# Side-chain preferences of a minibinder against a MoaD/ThiS family protein

The target was a MoaD/ThiS family protein from Aminivibrio.

Target sequence: MQYTVRFFGVLAMNLGVTSGEAVVLELPENPVYGDVLDGIRERFAGHIPPSMWDEEAGCLHRGILAFGADGKFLARNRDLPLPGGGEVRFHLPLSGG

Starting minibinder sequence: SEEEKKLAKSLIEYVKDVLENGDFDDVEEIAYSLLFIVLHDKDSDEIKKLLKKFKDIAKNYPRAQKIYDKAIKELNQ

Predicted complex (target, then binder):
Amino acid sequence: MQYTVRFFGVLAMNLGVTSGEAVVLELPENPVYGDVLDGIRERFAGHIPPSMWDEEAGCLHRGILAFGADGKFLARNRDLPLPGGGEVRFHLPLSGG
Amino acid sequence: SEEEKKLAKSLIEYVKDVLENGDFDDVEEIAYSLLFIVLHDKDSDEIKKLLKKFKDIAKNYPRAQKIYDKAIKELNQ
């Protein structure tokens, strides 16, 4: 099935996409959050900095925060059901100007 | 941004729940959540309370302590 993710700010730049751009993933049927994470890893293989991925947890780095389109935070738990609104959005908290 | 401020308010509710229930599965994630709140909803009365509650927890987790210190530095700017 097709599923949308979006990356914002410097995180998008690090992945070679535009901030807020829809990135479409091909996922298995009845996906959970872990399937989205695996889809991201596959989609960006070769472009993902090693520091952005947590091999032990099978998730993105702990500093990358995930939210549903409804604004609901997704903790780093691969078994979570997917949020409402049909997409997941990723932010990296950076101190800035 | 107003979008990020709304996300910060959602994170406030998450962190409140985790600290109340003692659910510390990923202490570093809580620390990064607090940093996001400070960056995007600095004026929240709730953030100061949450940082105070988290202080004693963070000291037992060196990587979380580093992130907590950054959040405190940002709050005081």
């Amino acid at each position: 099935m097709q599923y949308t993710v979006r990356f914002f700010g410097v995180l998008a730049m690090n992945l070679g996409v535009t901030s807020g751009e829809a990135v479409v993933l091909e996922l298995p049927e009845n996906p959970v959050y872990g399937d989205v994470l695996d889809g991201i890893r596959e989609r960006f293989a070769g472009h993902i900095p090693p520091s952005m991925w947590d091999e032990e947890a099978g998730c993105l780095h702990r500093g990358i925060l995930a939210f549903g389109a409804d604004g609901k935070f997704l903790a780093r738990n691969r078994d979570l059901p997917l949020p409402g609104g049909g997409e997941v959005r990723f932010h990296l908290p950076l101190s800035g100007g | 941004s107003e979008e990020e401020k709304k996300l910060a308010k959602s994170l406030i509710e998450y962190v409140k729940d985790v600290l109340e229930n003692g659910d510390f599965d990923d202490v570093e994630e809580i620390a990064y959540s607090l940093l996001f709140i400070v960056l995007h909803d600095k004026d929240s009365d709730e953030i100061k309370k949450l940082l105070k509650k988290f202080k004693d927890i963070a000291k037992n987790y060196p990587r979380a302590q580093k992130i907590y210190d950054k959040a405190i530095k940002e709050l005081n700017q």

All structures and effects on binding described here were predicted by computation, and none was measured.

## The second helix and the following loop

The first design, with aspartate in place of Glu29 and valine in place of Ser33 in the binder's second helix, left predicted affinity about the same. Glu29 had rested against target Phe73 and Arg76, hydrogen-bonding to the latter's backbone. Aspartate instead formed salt bridges with target Arg62 and Arg76, while valine reached Phe73. These exchanges may have balanced out, and the starting sequence remained the current lead.

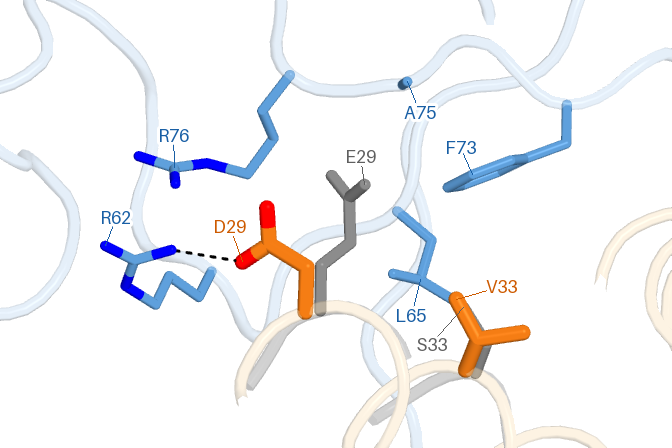
Aspartate in place of Glu29 and valine in place of Ser33, with old side chains gray, new ones orange, and target residues including Arg62, Phe73 and Arg76 blue. Here and below, any dashes link polar atoms that lie close in one sampled model; the text follows the consensus of the predictions, so the two can differ.

Lysine in place of Asp45 made no appreciable difference to predicted binding and was not kept. Neither residue at this binder loop position touched the target steadily.

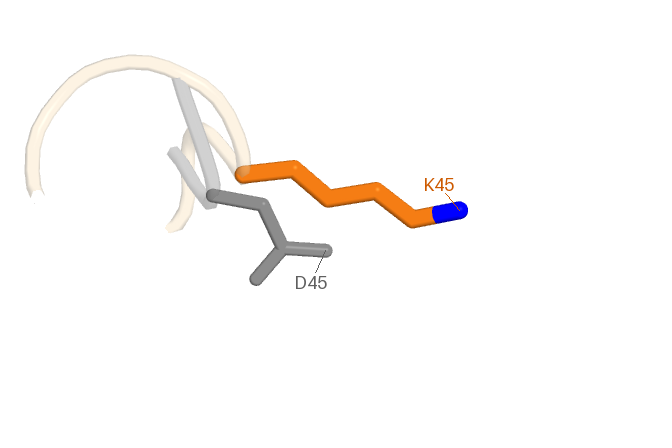
Lysine in place of Asp45, with no target residue near enough to draw.

## The paired helices against the target's strands and loops

Methionine in place of Leu11, with aspartate in place of Glu28, was predicted to impair binding. On the first helix, methionine kept leucine's contacts with target Phe67 and Phe73 and added Leu65, while aspartate stayed against target Arg62. The binder's Arg63 also approached that arginine, so repulsion may have contributed.

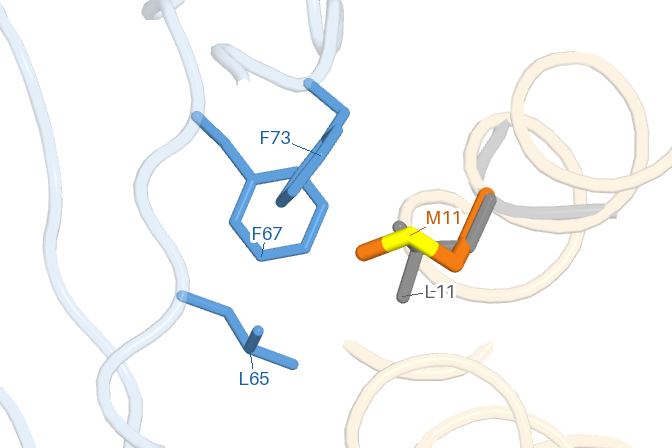
Methionine in place of Leu11, beside target Leu65, Phe67 and Phe73.

With isoleucine in place of Leu7, predicted affinity decreased sharply. Leucine had lain against target Phe67, Gly71 and His91, whereas the variant could not be placed reliably. Since the residues are isomers, this first-helix site probably disfavored branching next to the backbone.

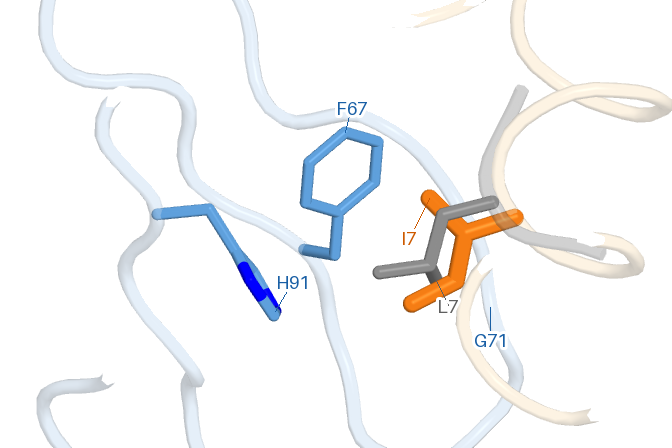
Isoleucine in place of Leu7, with target Phe67, Gly71 and His91.

A design with serine in place of Glu28 and threonine in place of Ser33 was a poorer predicted binder. It adopted a different pose, in which serine lacked glutamate's contact with target Arg62, and position 33 grazed target His91 and Pro93 instead of Leu65 and Phe73. Either mutation could have caused the shift.

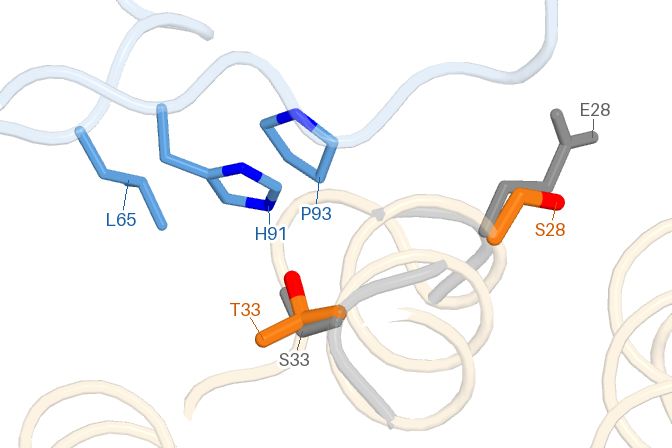
Serine in place of Glu28 and threonine in place of Ser33 near target Leu65, His91 and Pro93, with the old binder superimposed on the new pose.

Tyrosine in place of Glu29 and valine in place of Leu39 were together predicted to diminish binding greatly. No dependable arrangement of the complex emerged. Tyrosine removed a negative charge beside target Arg76, and valine shortened a side chain that had covered target Pro93, Leu94 and Ser95, but their effects could not be separated.

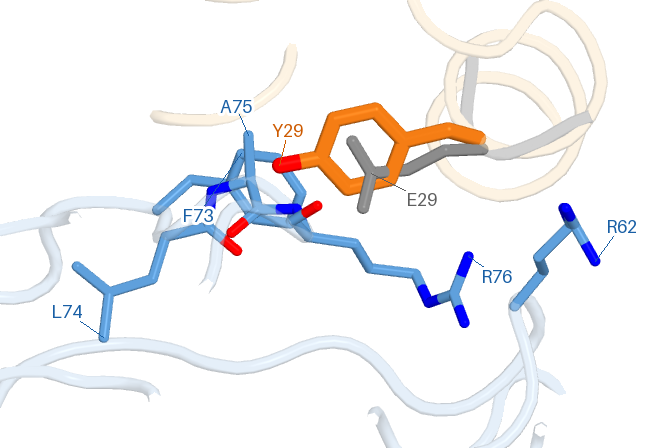
Tyrosine in place of Glu29, superimposed on the earlier pose near target Arg62, Phe73 and Arg76.

With glutamine in place of both Leu7 and Leu39, predicted affinity increased, and this design became the current lead. Gln7 still lay against target Phe67 and Gly71 and now hydrogen-bonded to His91. Gln39 gave up target Leu94 and Ser95 but stayed on Pro93 and bonded to its backbone. Nearby, binder Lys6 gained a hydrogen bond to the backbone of target Asp70, although others were lost elsewhere. Glutamine plausibly suited both sites because its methylene groups can pack while its amide reaches a polar partner.

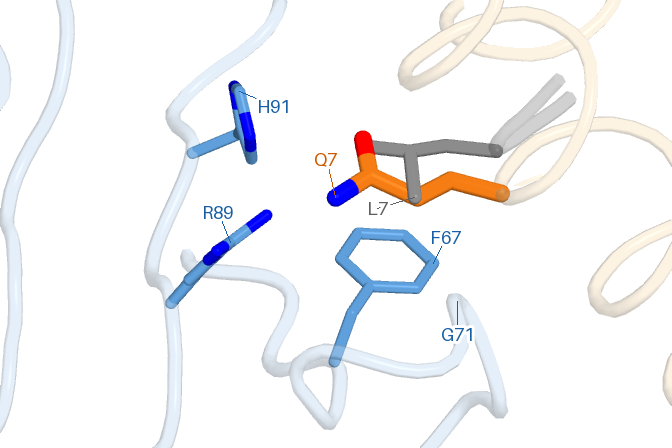
Glutamine in place of Leu7, among target Phe67, Gly71, Arg89 and His91.

Valine in place of Gln39 came out behind the new lead in the prediction. The hydrogen bond and packing with target Pro93 disappeared, leaving only a glancing contact with Leu94, which binder Tyr32 and Lys70 also ceased to cover. This isolated mutation suggested that glutamine's reach, its amide or both mattered here.

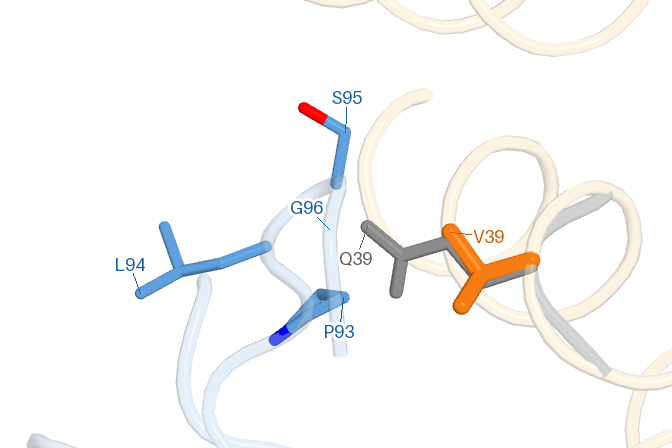
Valine in place of Gln39, beside target Pro93, Leu94 and Ser95.

## The aromatic center and its neighbors

Tryptophan in place of Tyr14, combined with isoleucine in place of Phe36, gave a far poorer predicted binder. Tryptophan retained target Phe73 and added Ala75. Isoleucine kept target Leu65 and Pro93 but missed Phe67 and His91, and the start of the binder's first helix also lost contacts. Removal of the central phenyl ring was a likely cause, though it was not tested alone.

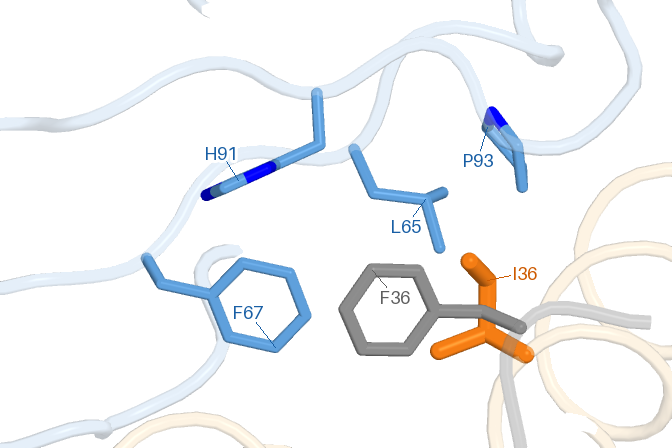
Isoleucine in place of Phe36, with target Leu65, Phe67, His91 and Pro93.

Predicted affinity decreased steeply with glycine in place of Gln7 and histidine in place of Tyr32. Glycine lost the hydrogen bond to target His91 and scarcely met Phe67 or Gly71. Tyrosine had spanned target His61, Arg62, Gly63, Pro93 and Leu94, of which histidine retained only Gly63 and Leu94. Both helices therefore appeared to lose support.

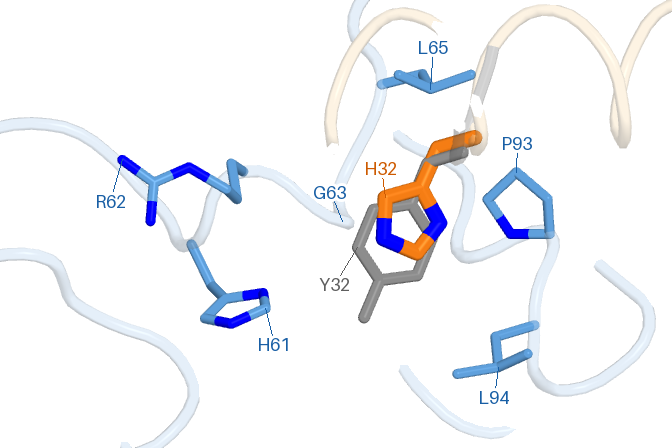
Histidine in place of Tyr32, near target His61, Arg62, Gly63, Pro93 and Leu94.

Leucine in place of Glu4 and isoleucine in place of Leu11 were predicted to impair binding severely. Leucine only brushed target His91, where glutamate had packed. Isoleucine added target Leu65 to Phe67 and Phe73, yet binder Lys6, Gln7 and Ser10 lost packing along the target loop from Asp70 to Lys72. The altered shape at position 11 may have disturbed the seating of the helix.

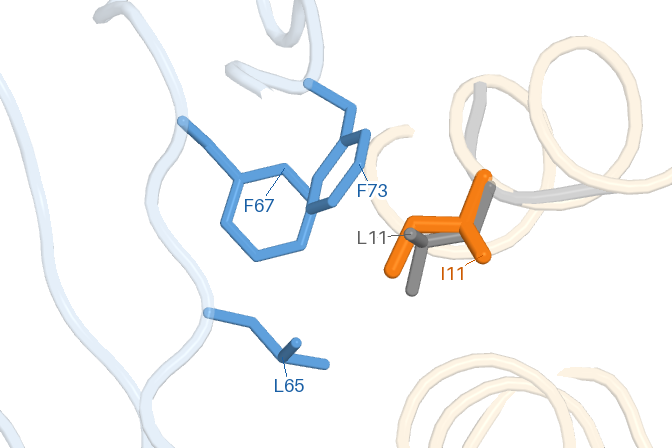
Isoleucine in place of Leu11, beside target Leu65, Phe67 and Phe73.

Asparagine in place of Glu29 and alanine in place of Ser33 were predicted to improve binding, and both were carried forward. Glutamate had leaned on target Phe73 and Arg76, whereas asparagine hydrogen-bonded to the backbone of target Arg62. Alanine, like serine, hardly reached target Leu65. The new bond or alanine's preference for helices could have accounted for the gain.

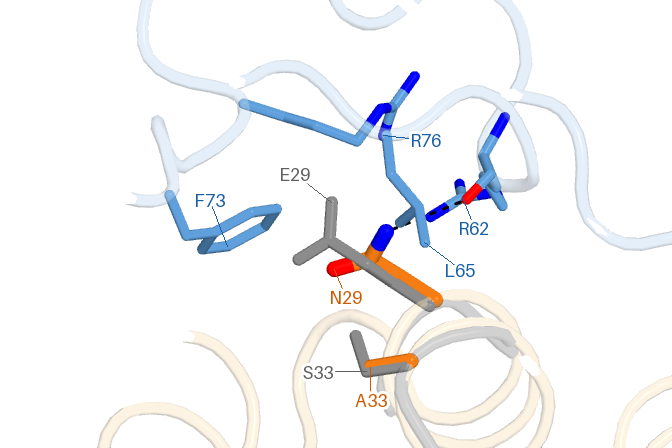
Asparagine in place of Glu29 and alanine in place of Ser33, with target Arg62, Leu65, Phe73 and Arg76.

## The binder's periphery and the face toward target Pro93

Methionine in place of Glu3 came out ahead in the prediction and joined the current lead. Glutamate, near the start of the first helix, had formed a salt bridge with target Arg89, while methionine only skimmed target Ala69, Asp70, Gly71 and Arg89. The contacts did not explain the gain.

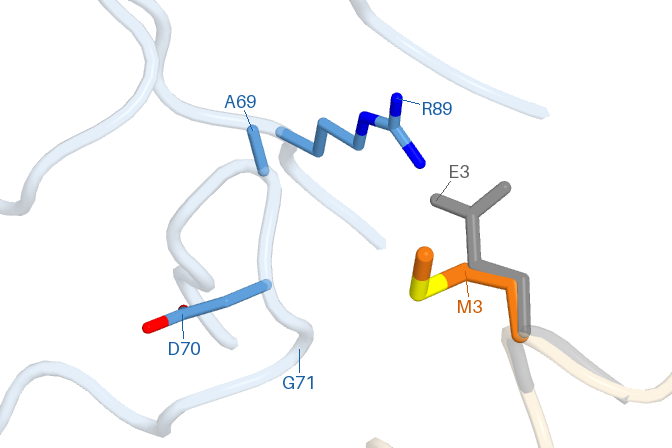
Methionine in place of Glu3, near target Ala69, Asp70, Gly71 and Arg89.

Predicted affinity held roughly steady with leucine in place of Glu4 and valine in place of Ile57, and neither was retained. Contact with target His91 again became marginal, and position 57, in the third helix, had no lasting target contact before or after. This tolerance pointed to Ile11 as the likelier cause of the earlier loss involving Leu4.

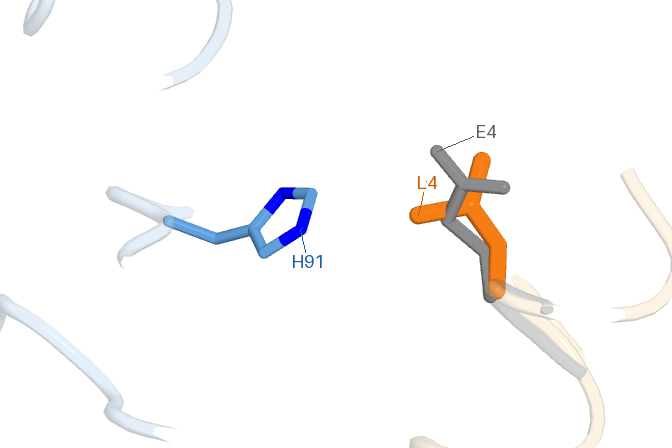
Leucine in place of Glu4, beside target His91.

Lysine in place of Ala33, with tyrosine in place of Leu35, was predicted to diminish binding greatly. Lysine reached target Phe73, and tyrosine extended leucine's contact with target Pro93 to Leu94. However, binder Arg63 again drew near target Arg62. Crowding, or added positive charge near the target's arginines, may have outweighed the extra packing.

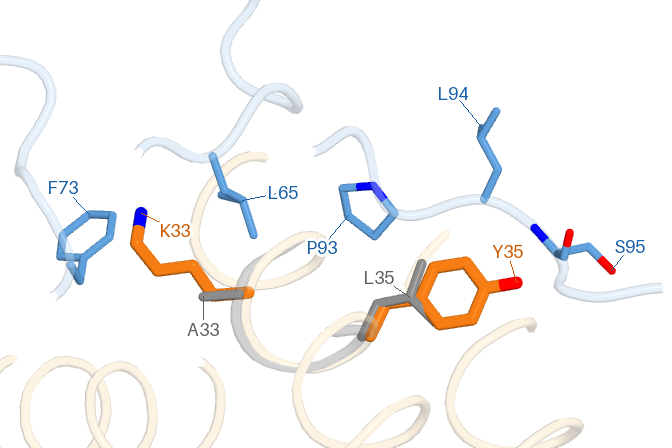
Lysine in place of Ala33 and tyrosine in place of Leu35, with target Leu65, Phe73, Pro93 and Leu94.

A design with leucine in place of Glu4 and serine in place of Gln77 came out about level in the prediction and was not adopted. Leucine once more loosened the contact with target His91, and the binder's last residue had no stable target partner in either form.

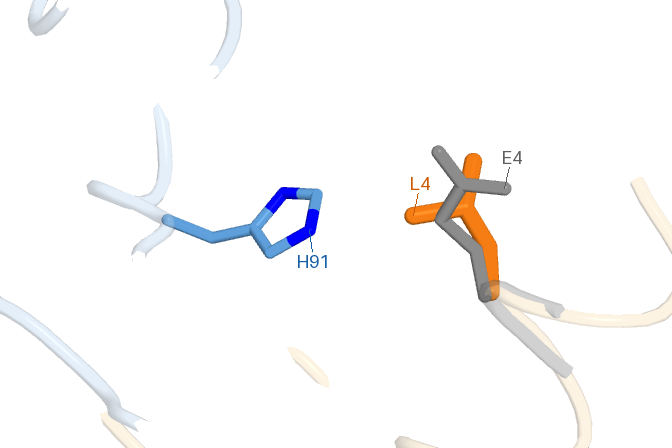
Leucine in place of Glu4, shown with target His91.

Phenylalanine in place of Tyr32 and glycine in place of Phe36 produced a much poorer predicted binder. Phe32 preserved tyrosine's contacts except target Pro93. Glycine lost target Phe67 and His91 and scarcely met Leu65 and Pro93, while binder Gln7 lost its bond to His91. The missing ring at position 36 again seemed the main cause, perhaps compounded by glycine's tendency to destabilize helices.

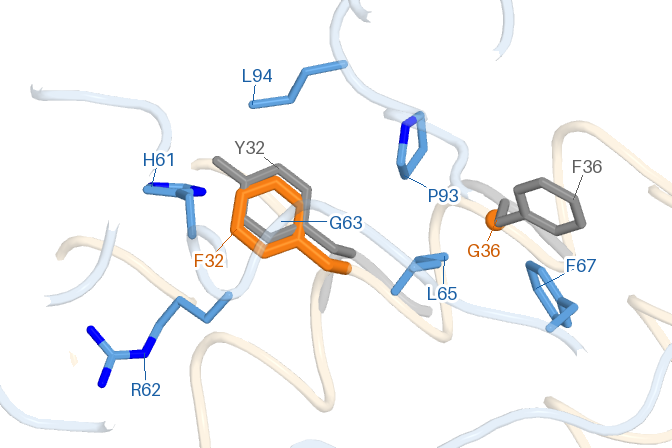
Phenylalanine in place of Tyr32 and glycine in place of Phe36, with target Arg62, Leu65, Phe67, Pro93 and Leu94.

Lysine in place of Asp45, now made in the current lead, left predicted binding essentially unchanged and was not kept. The loop position still had no steady target contact, although binder Lys6 lost its packing against target Asp70.

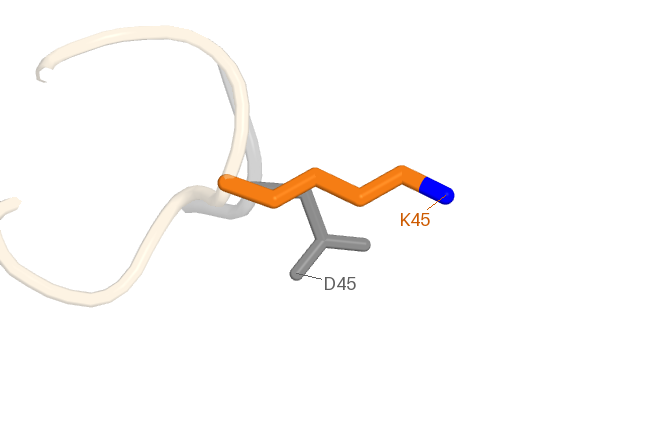
Lysine in place of Asp45, with no target residue within drawing distance.

## The interface as a whole

The best design overall carried Met3, Gln7, Asn29, Ala33 and Gln39. It was a far better predicted binder than the start, and its interface was modelled with confidence.

Final sequence: SEMEKKQAKSLIEYVKDVLENGDFDDVENIAYALLFIVQHDKDSDEIKKLLKKFKDIAKNYPRAQKIYDKAIKELNQ

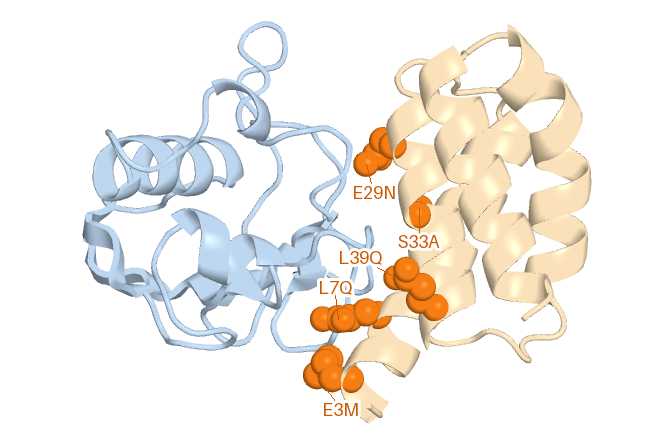
The final complex, with the target pale blue, the binder pale orange and side chains that differ from the start as orange spheres.

The predictions favored a hydrophobic center, with binder Phe36 over target Leu65, Phe67, His91 and Pro93, and binder Tyr32 bridging the target loops around Arg62 and Pro93. Binder Leu11 and Tyr14 covered target Phe73, and binder Leu35 met target Pro93. Every design altering these residues fell behind, although each carried a second mutation.

Around that center, the predictions favored amides able to form hydrogen bonds: binder Gln7 to target His91, and binder Asn29 and Gln39 to the backbones of target Arg62 and Pro93, respectively. These arrived in paired mutations, Asn29 alongside Ala33, so their individual shares remained uncertain. Methionine was preferred to glutamate at position 3, and the acidic binder residues Asp26 and Glu28 stayed beside target Arg62. Binder positions 4, 45, 57 and 77 appeared tolerant of the mutations tried.

The predictions disfavored isoleucine at position 7 and valine at 39 and, less directly, smaller side chains at 32 and 36 or positive charge near target Arg62. Extra packing alone did not reliably increase predicted affinity.